Researcher: The target is a helix-turn-helix domain-containing protein from Microbacteriaceae, possibly just one domain: MEALAHVEVTPAFLTQAEVAVLLGVPERTLEGWRLTKSGPPWLKFGRHVKYDRVDVLAWAREQRRG

The starting antibody Fv, numbered sequentially along each chain, is: VH: QVQLVQSGAEVKKPGSSVKVSCKASGGTISKYILSWVRQAPGQGLEWMGWIFQSVNLINYAQKFQGRVIITADESSNTAYMELNSLKSEDTAVYYCAKDQVRSDSDSDDDGNLGLDIWGQGTMVTVSS VL: DIVLTQTPLSLPVSLGDQASISCRSSQSLDQFPGFKNLHWYLQKPGQSPKLLIYKVSNRASGVPDRFSGSGSGTDFTLKISRVEAEDLGVYFCSQNVFFIPPTFGAGTKLELK

Computed backbone of the complex, before any changes:
Amino acid sequence: MEALAHVEVTPAFLTQAEVAVLLGVPERTLEGWRLTKSGPPWLKFGRHVKYDRVDVLAWAREQRRG
Amino acid sequence: QVQLVQSGAEVKKPGSSVKVSCKASGGTISKYILSWVRQAPGQGLEWMGWIFQSVNLINYAQKFQGRVIITADESSNTAYMELNSLKSEDTAVYYCAKDQVRSDSDSDDDGNLGLDIWGQGTMVTVSS
Amino acid sequence: DIVLTQTPLSLPVSLGDQASISCRSSQSLDQFPGFKNLHWYLQKPGQSPKLLIYKVSNRASGVPDRFSGSGSGTDFTLKISRVEAEDLGVYFCSQNVFFIPPTFGAGTKLELK
């Protein structure tokens, strides 16, 4: 029997919308980056693009100039 | 038409804690980065932290690390900021504010739009 | 942390004047390419801050075109071409470069002489 509770979960994979919010960019920018292979790493689950949470954060840290 | 409504003013003693709520309507709080910002009387704005509940990521300002707890409850569409070990210098108006990324097809405006919706503020007075 | 230094802290004007407010960052804000994460807020007495300019130069909805923002790197400017009574208040710049704690300038009070 599954108990109903409010739990905070750490998703392994993020949606395009979530990555857009996290990085502060439009979804259109993420789409463009996938075409040019210049944005955070991504993968497909069927028709859906997903982003590995760890990889997005690592990619974002590497974009800082320092 | 997102709106953020905060809990009422509080008067607290030094050493106690306060928990301020921020209830969202017209949007889902877990889908936004929600910031807490405070303003002492006659002073500027001071960022305290933010939460992005959908990805379970919370970021605290170093000054408040260890004293502030930011949480959100998606079922009530409400975020909370708890500040512990209160001191008189914590007397301030506390705001919640959301960050917005435009992603719909009707707009070409890009990226982070700053803190576009602010709660009305909650005055917390810490007096001995 | 990125420190934002606003000048002047107080700007007395007459209605119809041009006004210019400076925000200087302690580090270049071009570090996260393409995002231009410098914003301006106006806070009128007794009110919450309101977003005025986002991403350096974009006016928020309903903001009149007499407001303009410009700048890059470490130097940013908010200009008001003709000050009106409704423009009086405290202006804050803010940055939110990813992975750097968001910060605000100390504010510039635009007030009548």
């Amino acid at each position: 029997m599954e108990a109903l509770a409010h739990v905070e979960v750490t998703p392994a994979f993020l949606t395009q919308a979530e990555v857009a919010v996290l990085l502060g960019v439009p979804e259109r920018t993420l789409e463009g980056w996938r075409l040019t292979k210049s944005g955070p790493p991504w993968l497909k689950f069927g028709r859906h693009v997903k982003y590995d949470r760890v990889d997005v954060l690592a990619w974002a840290r590497e974009q800082r100039r320092g | 038409q997102v709106q953020l409504v905060q809990s009422g003013a509080e008067v607290k003693k030094p050493g106690s804690s306060v928990k301020v709520s921020c209830k969202a309507s017209g949007g889902t709080i877990s889908k936004y980065i929600l910031s807490w910002v405070r303003q002492a009387p006659g002073q500027g704005l001071e960022w305290m932290g933010w939460i992005f509940q959908s990805v379970n990521l919370i970021n605290y300002a170093q000054k408040f690390q260890g004293r502030v707890i930011i949480t959100a409850d998606e079922s009530s569409n409400t975020a909370y900021m708890e500040l512990n070990s209160l001191k008189s210098e914590d007397t301030a108006v506390y705001y919640c504010a959301k960050d917005q990324v435009r992603s719909d097809s009707d707009s070409d405006d890009d990226g982070n739009l700053g803190l576009d919706i602010w709660g009305q503020g909650t005055m917390v007075t810490v007096s001995s | 942390d990125i420190v934002l230094t606003q000048t002047p802290l107080s700007l007395p004007v007459s209605l119809g004047d041009q006004a210019s407010i400076s925000c200087r960052s302690s580090q270049s804000l071009d570090q996260f390419p393409g995002f231009k994460n410098l914003h301006w807020y106006l806070q009128k007495p007794g009110q919450s801050p309101k977003l005025l300019i986002y991403k350096v130069s974009n006016r928020a909805s309903g903001v009149p075109d007499r407001f303009s923002g410009s700048g890059s790197g470490t130097d940013f400017t908010l200009k008001i071409s003709r000050v009106e009574a409704e423009d009086l208040g405290v202006y804050f710049c803010s940055q939110n470069v990813f992975f750097i704690p968001p910060t605000f300038g100390a504010g510039t009070k635009l007030e009548l002489k």

Where does it sit?

Modeller: Heavy-chain CDR-H2 meets the target around E18, V21 and L22, while CDR-H3 follows the G24–P26 loop. Light-chain phenylalanines in CDR-L1 and CDR-L3 cover target L23, W33 and the helix around A60. All structures and effects here, whether gains, losses or ties, are computational estimates rather than measurements.

Researcher: What comes of the first round, heavy-chain D99R and L113N with light-chain P33L?

Modeller: The two CDR-H3 residues start without steady contacts, and the CDR-L1 proline touches target Q63. Predicted affinity is higher, so all three edits carry forward. Leucine reaches target W33 and W59 as well as Q63, arginine grazes V21, and asparagine has no steady partner. Covering the tryptophans may help, but no edit is isolated.

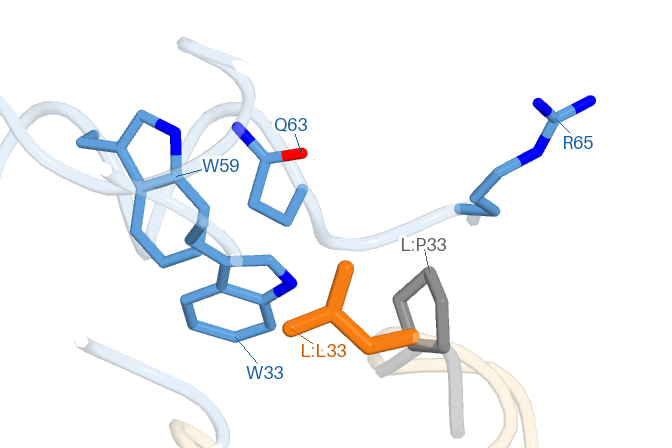
Light-chain P33L, old side chain gray and new orange, with target W33, W59 and Q63 in blue. In every panel, a dashed line is a polar contact in that particular model; some don't hold up in repeat predictions, and the text doesn't count them.

Researcher: And heavy-chain F52V, N56D and L57W, all in CDR-H2?

Modeller: Phenylalanine lies against target E18, V21 and L22, asparagine hydrogen-bonds to T10 and R53, and leucine grazes L22 and R53. The variant is far inferior by the score to the best design so far. It cannot be placed reliably, so lost hydrophobic coverage is only a guess.

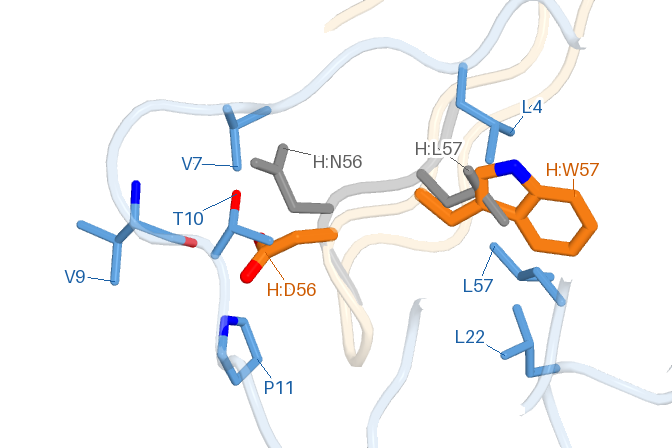
Heavy-chain N56D and L57W with target V9, T10 and L22.

Researcher: What about heavy-chain D110A and G111L with light-chain F99W?

Modeller: Aspartate skims the target loop, glycine makes a backbone hydrogen bond with target G24, and the CDR-L3 phenylalanine rests on target A60 and R61. The calculation disfavors this set. Alanine has no steady contact, leucine covers the loop, and tryptophan adds target R64. The pose shifts and heavy-chain R102 loses the loop, perhaps displaced by leucine.

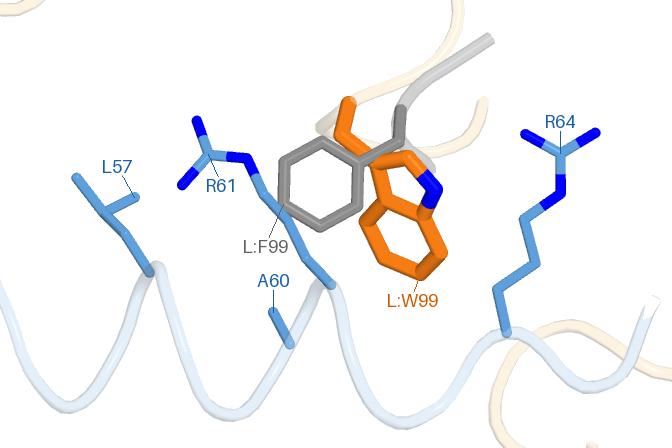
Light-chain F99W with target A60, R61 and R64.

Researcher: How do heavy-chain F52Q and N112D fare with light-chain F99M?

Modeller: Heavy-chain F52 covers target E18, V21 and L22, asparagine brushes target L22–G24, and light-chain F99 meets target A60 and R61. Predicted affinity is far lower. No dependable pose emerges, though polar glutamine plausibly suits the hydrophobic patch poorly.

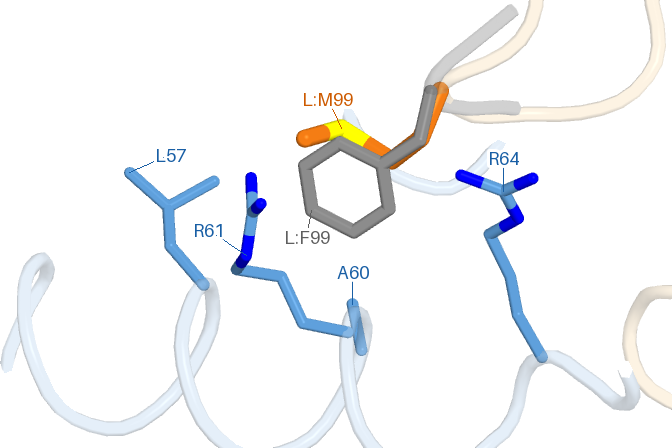
Light-chain F99M with target A60, R61 and R64.

Researcher: And heavy-chain V55K alone?

Modeller: Valine nestles against target L14 and E18, its backbone hydrogen-bonded to R53. The edit is predicted to be strongly deleterious. The new placement is uncertain, but a long, charged lysine probably fits this spot badly, despite the nearby glutamate.

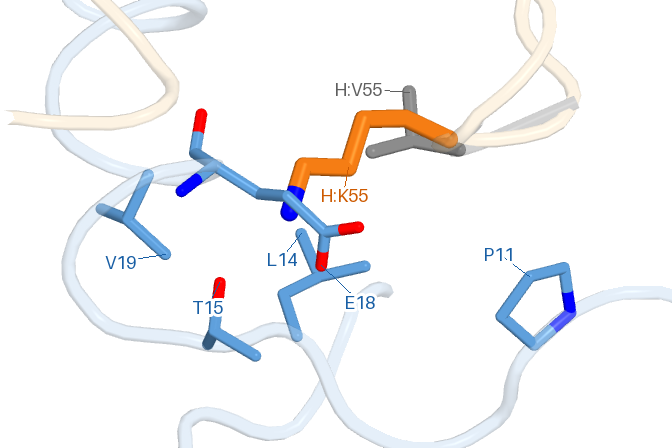
Heavy-chain V55K laid onto the earlier pose, with target L14 and E18.

Researcher: What of heavy-chain L57Y with light-chain Q31W and L33Y?

Modeller: Heavy-chain L57 grazes target L22 and R53. Light-chain Q31 hydrogen-bonds to target R64 and R65, and light-chain L33 contacts target W33, W59 and Q63. The combination is predicted to be harmful. The heavy-chain tyrosine meets target L22, tryptophan lies on Q63 and R64 while still bonding to R65, and the light-chain tyrosine covers V25 and W33. Heavy-chain G111 loses its backbone bond, so the added bulk may unsettle the fit.

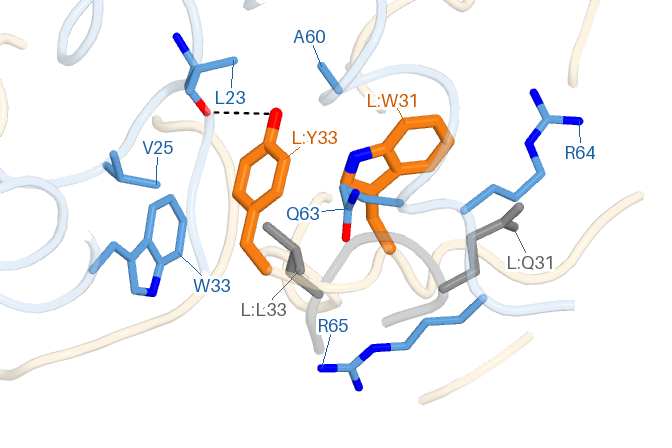
Light-chain L33Y and Q31W with target V25, W33, Q63 and R64.

Researcher: Next, heavy-chain F52Y and D106W with light-chain L33S?

Modeller: Phenylalanine covers target E18, V21 and L22, aspartate has no steady partner, and leucine touches W33, W59 and Q63. Predicted affinity is lower. In a shifted pose, tyrosine loses target E18, tryptophan finds E31, and serine keeps only W33. Backbone bonds to target G24 and R65 also go, which may contribute.

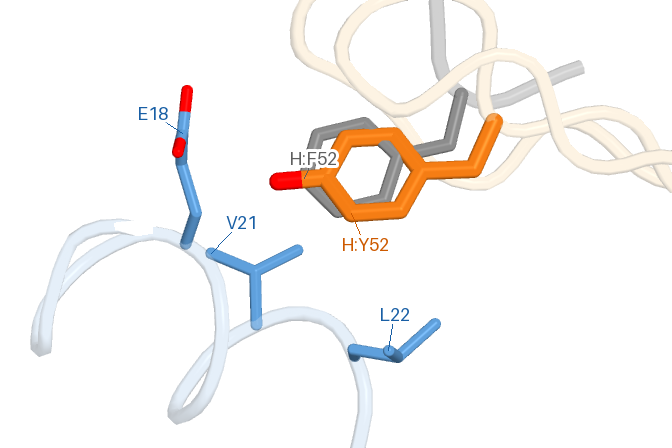
Heavy-chain F52Y with target E18, V21 and L22.

Researcher: What happens with heavy-chain R102P plus light-chain Q31D and F99L?

Modeller: Arginine hydrogen-bonds to the backbone of target G24 and lies along V25 and P26. Glutamine bonds to target R64 and R65, and phenylalanine touches A60 and R61. The round is predicted to be neutral and is not kept. Proline covers the target loop, while aspartate has no steady contact and leucine retains only R61. Gains and losses may cancel.

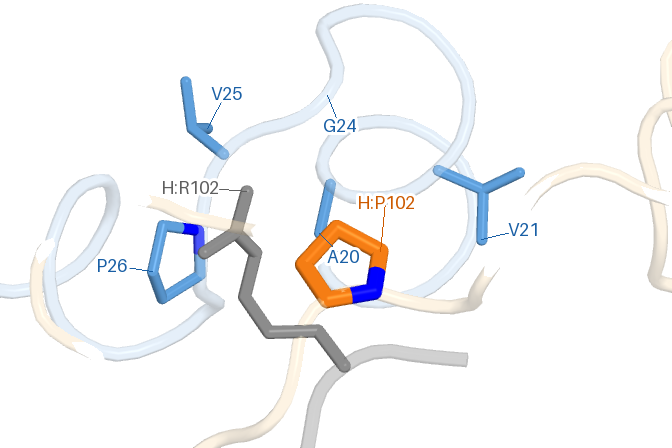
Heavy-chain R102P with target G24, V25 and P26.

Researcher: And heavy-chain G111K by itself?

Modeller: Glycine bonds backbone to backbone with target G24. Lysine is inferior by the score. It lies on target V25 and P26, but the bond disappears, the pose moves, and heavy-chain R102 leaves the loop. As with leucine here, a large side chain seems to compete for that surface.

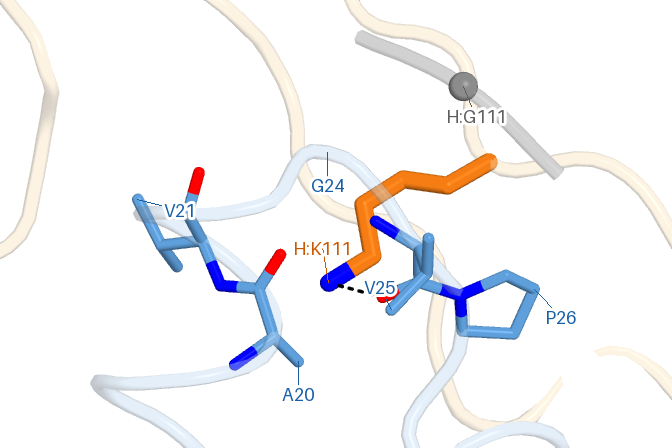
Heavy-chain G111K with target G24–P26, the old binder laid onto the new pose.

Researcher: How about light-chain F35H?

Modeller: This CDR-L1 phenylalanine leans on target V25. The swap is predicted to be harmless, but is not adopted. Histidine only brushes target L23–V25, suggesting that close packing here matters little.

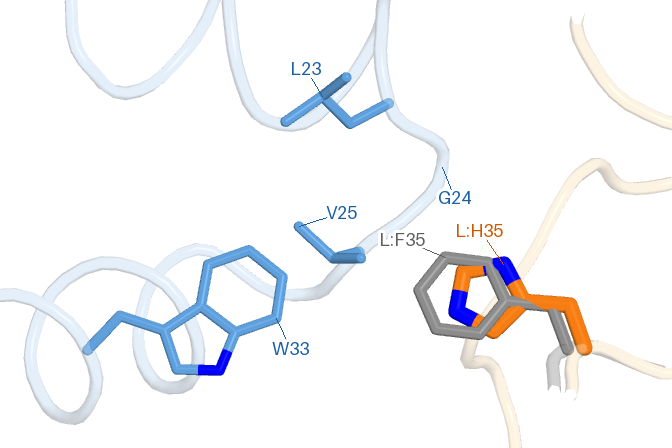
Light-chain F35H with target L23–V25 and W33.

Researcher: And heavy-chain D110S with light-chain Q31D and L33E?

Modeller: Aspartate skims the target loop and T29, glutamine bonds to R64 and R65, and leucine meets W33, W59 and Q63. Predicted affinity is about the same, so nothing carries forward. Serine and the new aspartate lack steady contacts, while glutamate touches target V25 and hydrogen-bonds to T29. The pose shifts, and new bonds from heavy-chain D104 to the backbone of target E27 and R28 may offset the losses.

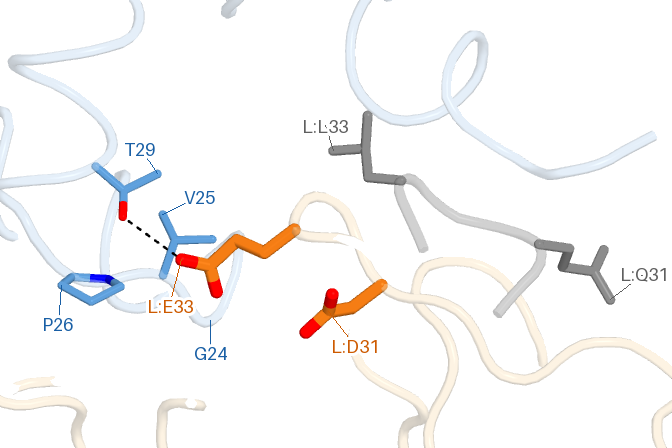
Light-chain L33E and Q31D with target V25 and T29, the old binder laid onto the new pose.

Researcher: What do heavy-chain F52M, N56T and D110G do?

Modeller: Phenylalanine covers target E18, V21 and L22, asparagine bonds to T10 and R53, and aspartate skims the loop. The trio is disfavored by the calculation. Methionine loses target E18, threonine keeps the R53 bond but merely touches T10, and glycine stays marginal. Either CDR-H2 loss could be responsible.

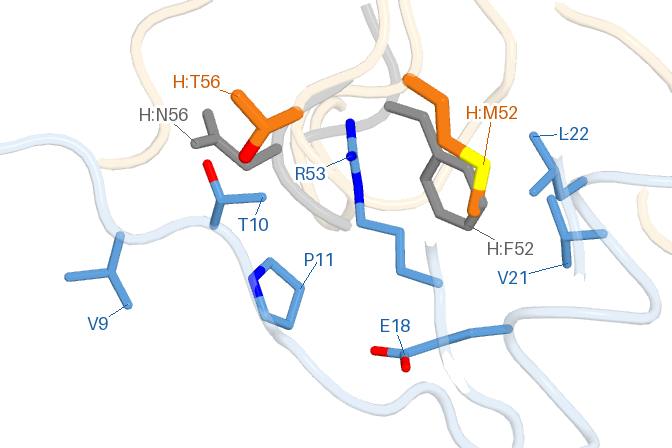
Heavy-chain N56T and F52M with target T10, E18, V21 and R53.

Researcher: And heavy-chain R102P alone?

Modeller: Arginine holds target G24 by a hydrogen bond and touches V25 and P26. The edit is predicted to be beneficial and joins the best design so far. Proline contacts target A20 and V21 as well as the loop, and the backbones of heavy-chain D104 and D106 gain bonds to target R28. Its nonpolar ring may both fit the surface and stiffen CDR-H3. Its earlier light-chain companions, Q31D and F99L, apparently offset this gain.

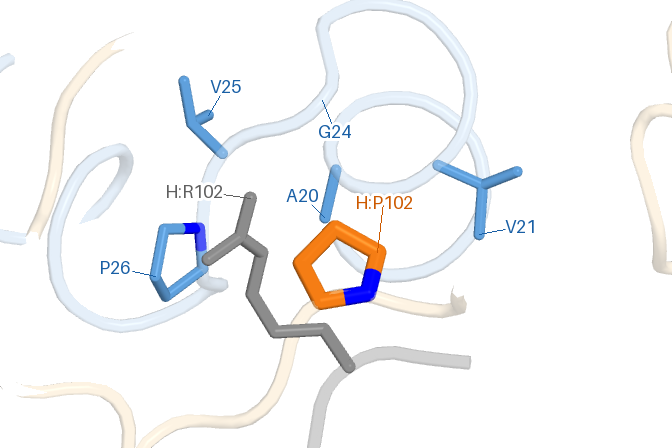
Heavy-chain R102P with target A20, V21 and G24–P26.

Researcher: From there, heavy-chain I33V, S103L and G111R?

Modeller: The CDR-H1 isoleucine rests on target V21, serine grazes P26 and R28, and glycine now just brushes G24. Predicted affinity is much lower. Valine scarcely reaches target V21, leucine meets A17, E18 and V21, and arginine spans the loop and forms a salt bridge with E27. However, hydrogen bonds to target E18 and R28 vanish, suggesting that the new contacts displace more useful ones.

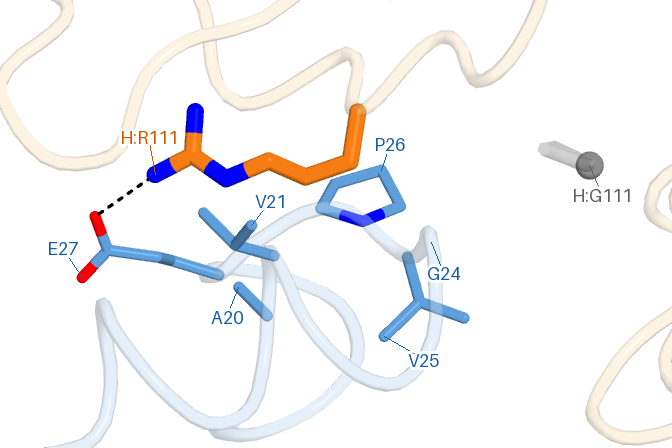
Heavy-chain G111R with target G24–E27, the old binder laid onto the new pose.

Researcher: What about the light-chain reversal, L33P?

Modeller: Leucine now touches target W59. Reverting is predicted to be neutral, and leucine stays. Proline meets target R65 instead, so the tryptophan contact appears dispensable in this background.

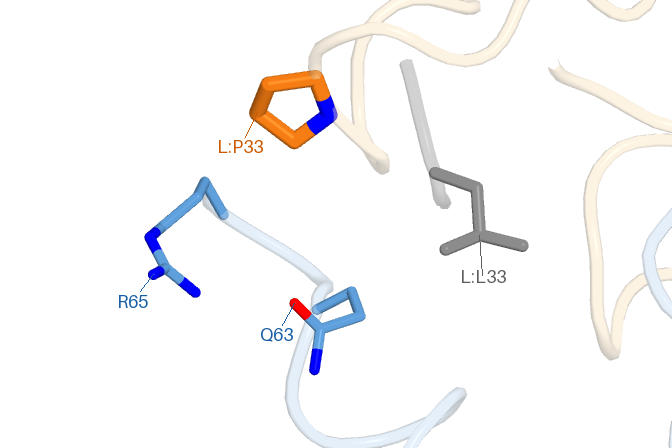
Light-chain L33P with target Q63 and R65, the old binder laid onto the new pose.

Researcher: And heavy-chain G111A?

Modeller: Glycine lightly touches target G24. Alanine is about equal by the score and is not retained. It grazes target L23 and G24. A methyl group seems small enough to tolerate, although heavy-chain P102 loses target A20 and V21.

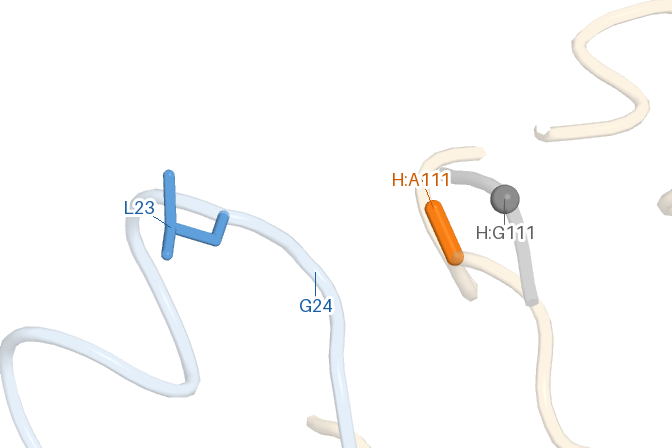
Heavy-chain G111A with target L23 and G24.

Researcher: How does heavy-chain D109L fare with light-chain Q31Y and F99I?

Modeller: Aspartate skims target V25, P26 and T29, glutamine shares a backbone bond with R65, and phenylalanine covers A60, R61 and R64. The set is predicted to be deleterious. Leucine remains peripheral, tyrosine trades the bond for contact with target Q63 and R64, and isoleucine loses R64. A looser hold on the target's tail is one possible cause.

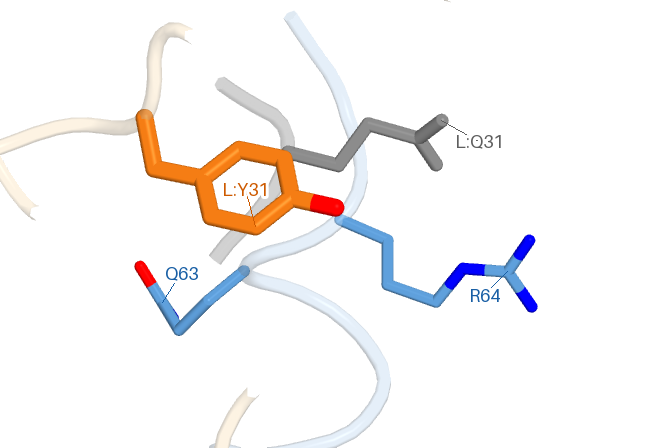
Light-chain Q31Y with target Q63 and R64, the old binder laid onto the new pose.

Researcher: Which design is best overall?

Modeller: The one with heavy-chain D99R, R102P and L113N plus light-chain P33L. Its predicted affinity is far higher than at the start, and its interface is modelled with moderate confidence: VH: QVQLVQSGAEVKKPGSSVKVSCKASGGTISKYILSWVRQAPGQGLEWMGWIFQSVNLINYAQKFQGRVIITADESSNTAYMELNSLKSEDTAVYYCAKRQVPSDSDSDDDGNNGLDIWGQGTMVTVSS VL: DIVLTQTPLSLPVSLGDQASISCRSSQSLDQFLGFKNLHWYLQKPGQSPKLLIYKVSNRASGVPDRFSGSGSGTDFTLKISRVEAEDLGVYFCSQNVFFIPPTFGAGTKLELK

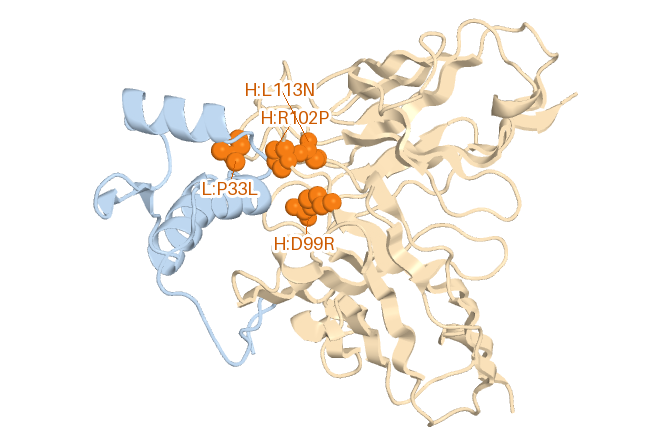
The final complex, target pale blue and binder pale orange, with changed side chains as orange spheres.

Researcher: So what does this target want from a binder?

Modeller: The predictions favor heavy-chain proline at 102 against the target's G24–P26 loop, and a compact, nonpolar heavy-chain V55 beside target L14. They also favor keeping heavy-chain F52 for aromatic packing and N56 for hydrogen bonds, along with light-chain Q31 and F99 near the target's tail, though that evidence comes from combined edits. Light-chain positions 33 and 35 tolerate some variation. Heavy-chain 111 does best as glycine or alanine. The calculations argue against bulk there and against lysine at heavy-chain 55, and added contacts tend not to pay when they cost existing backbone hydrogen bonds.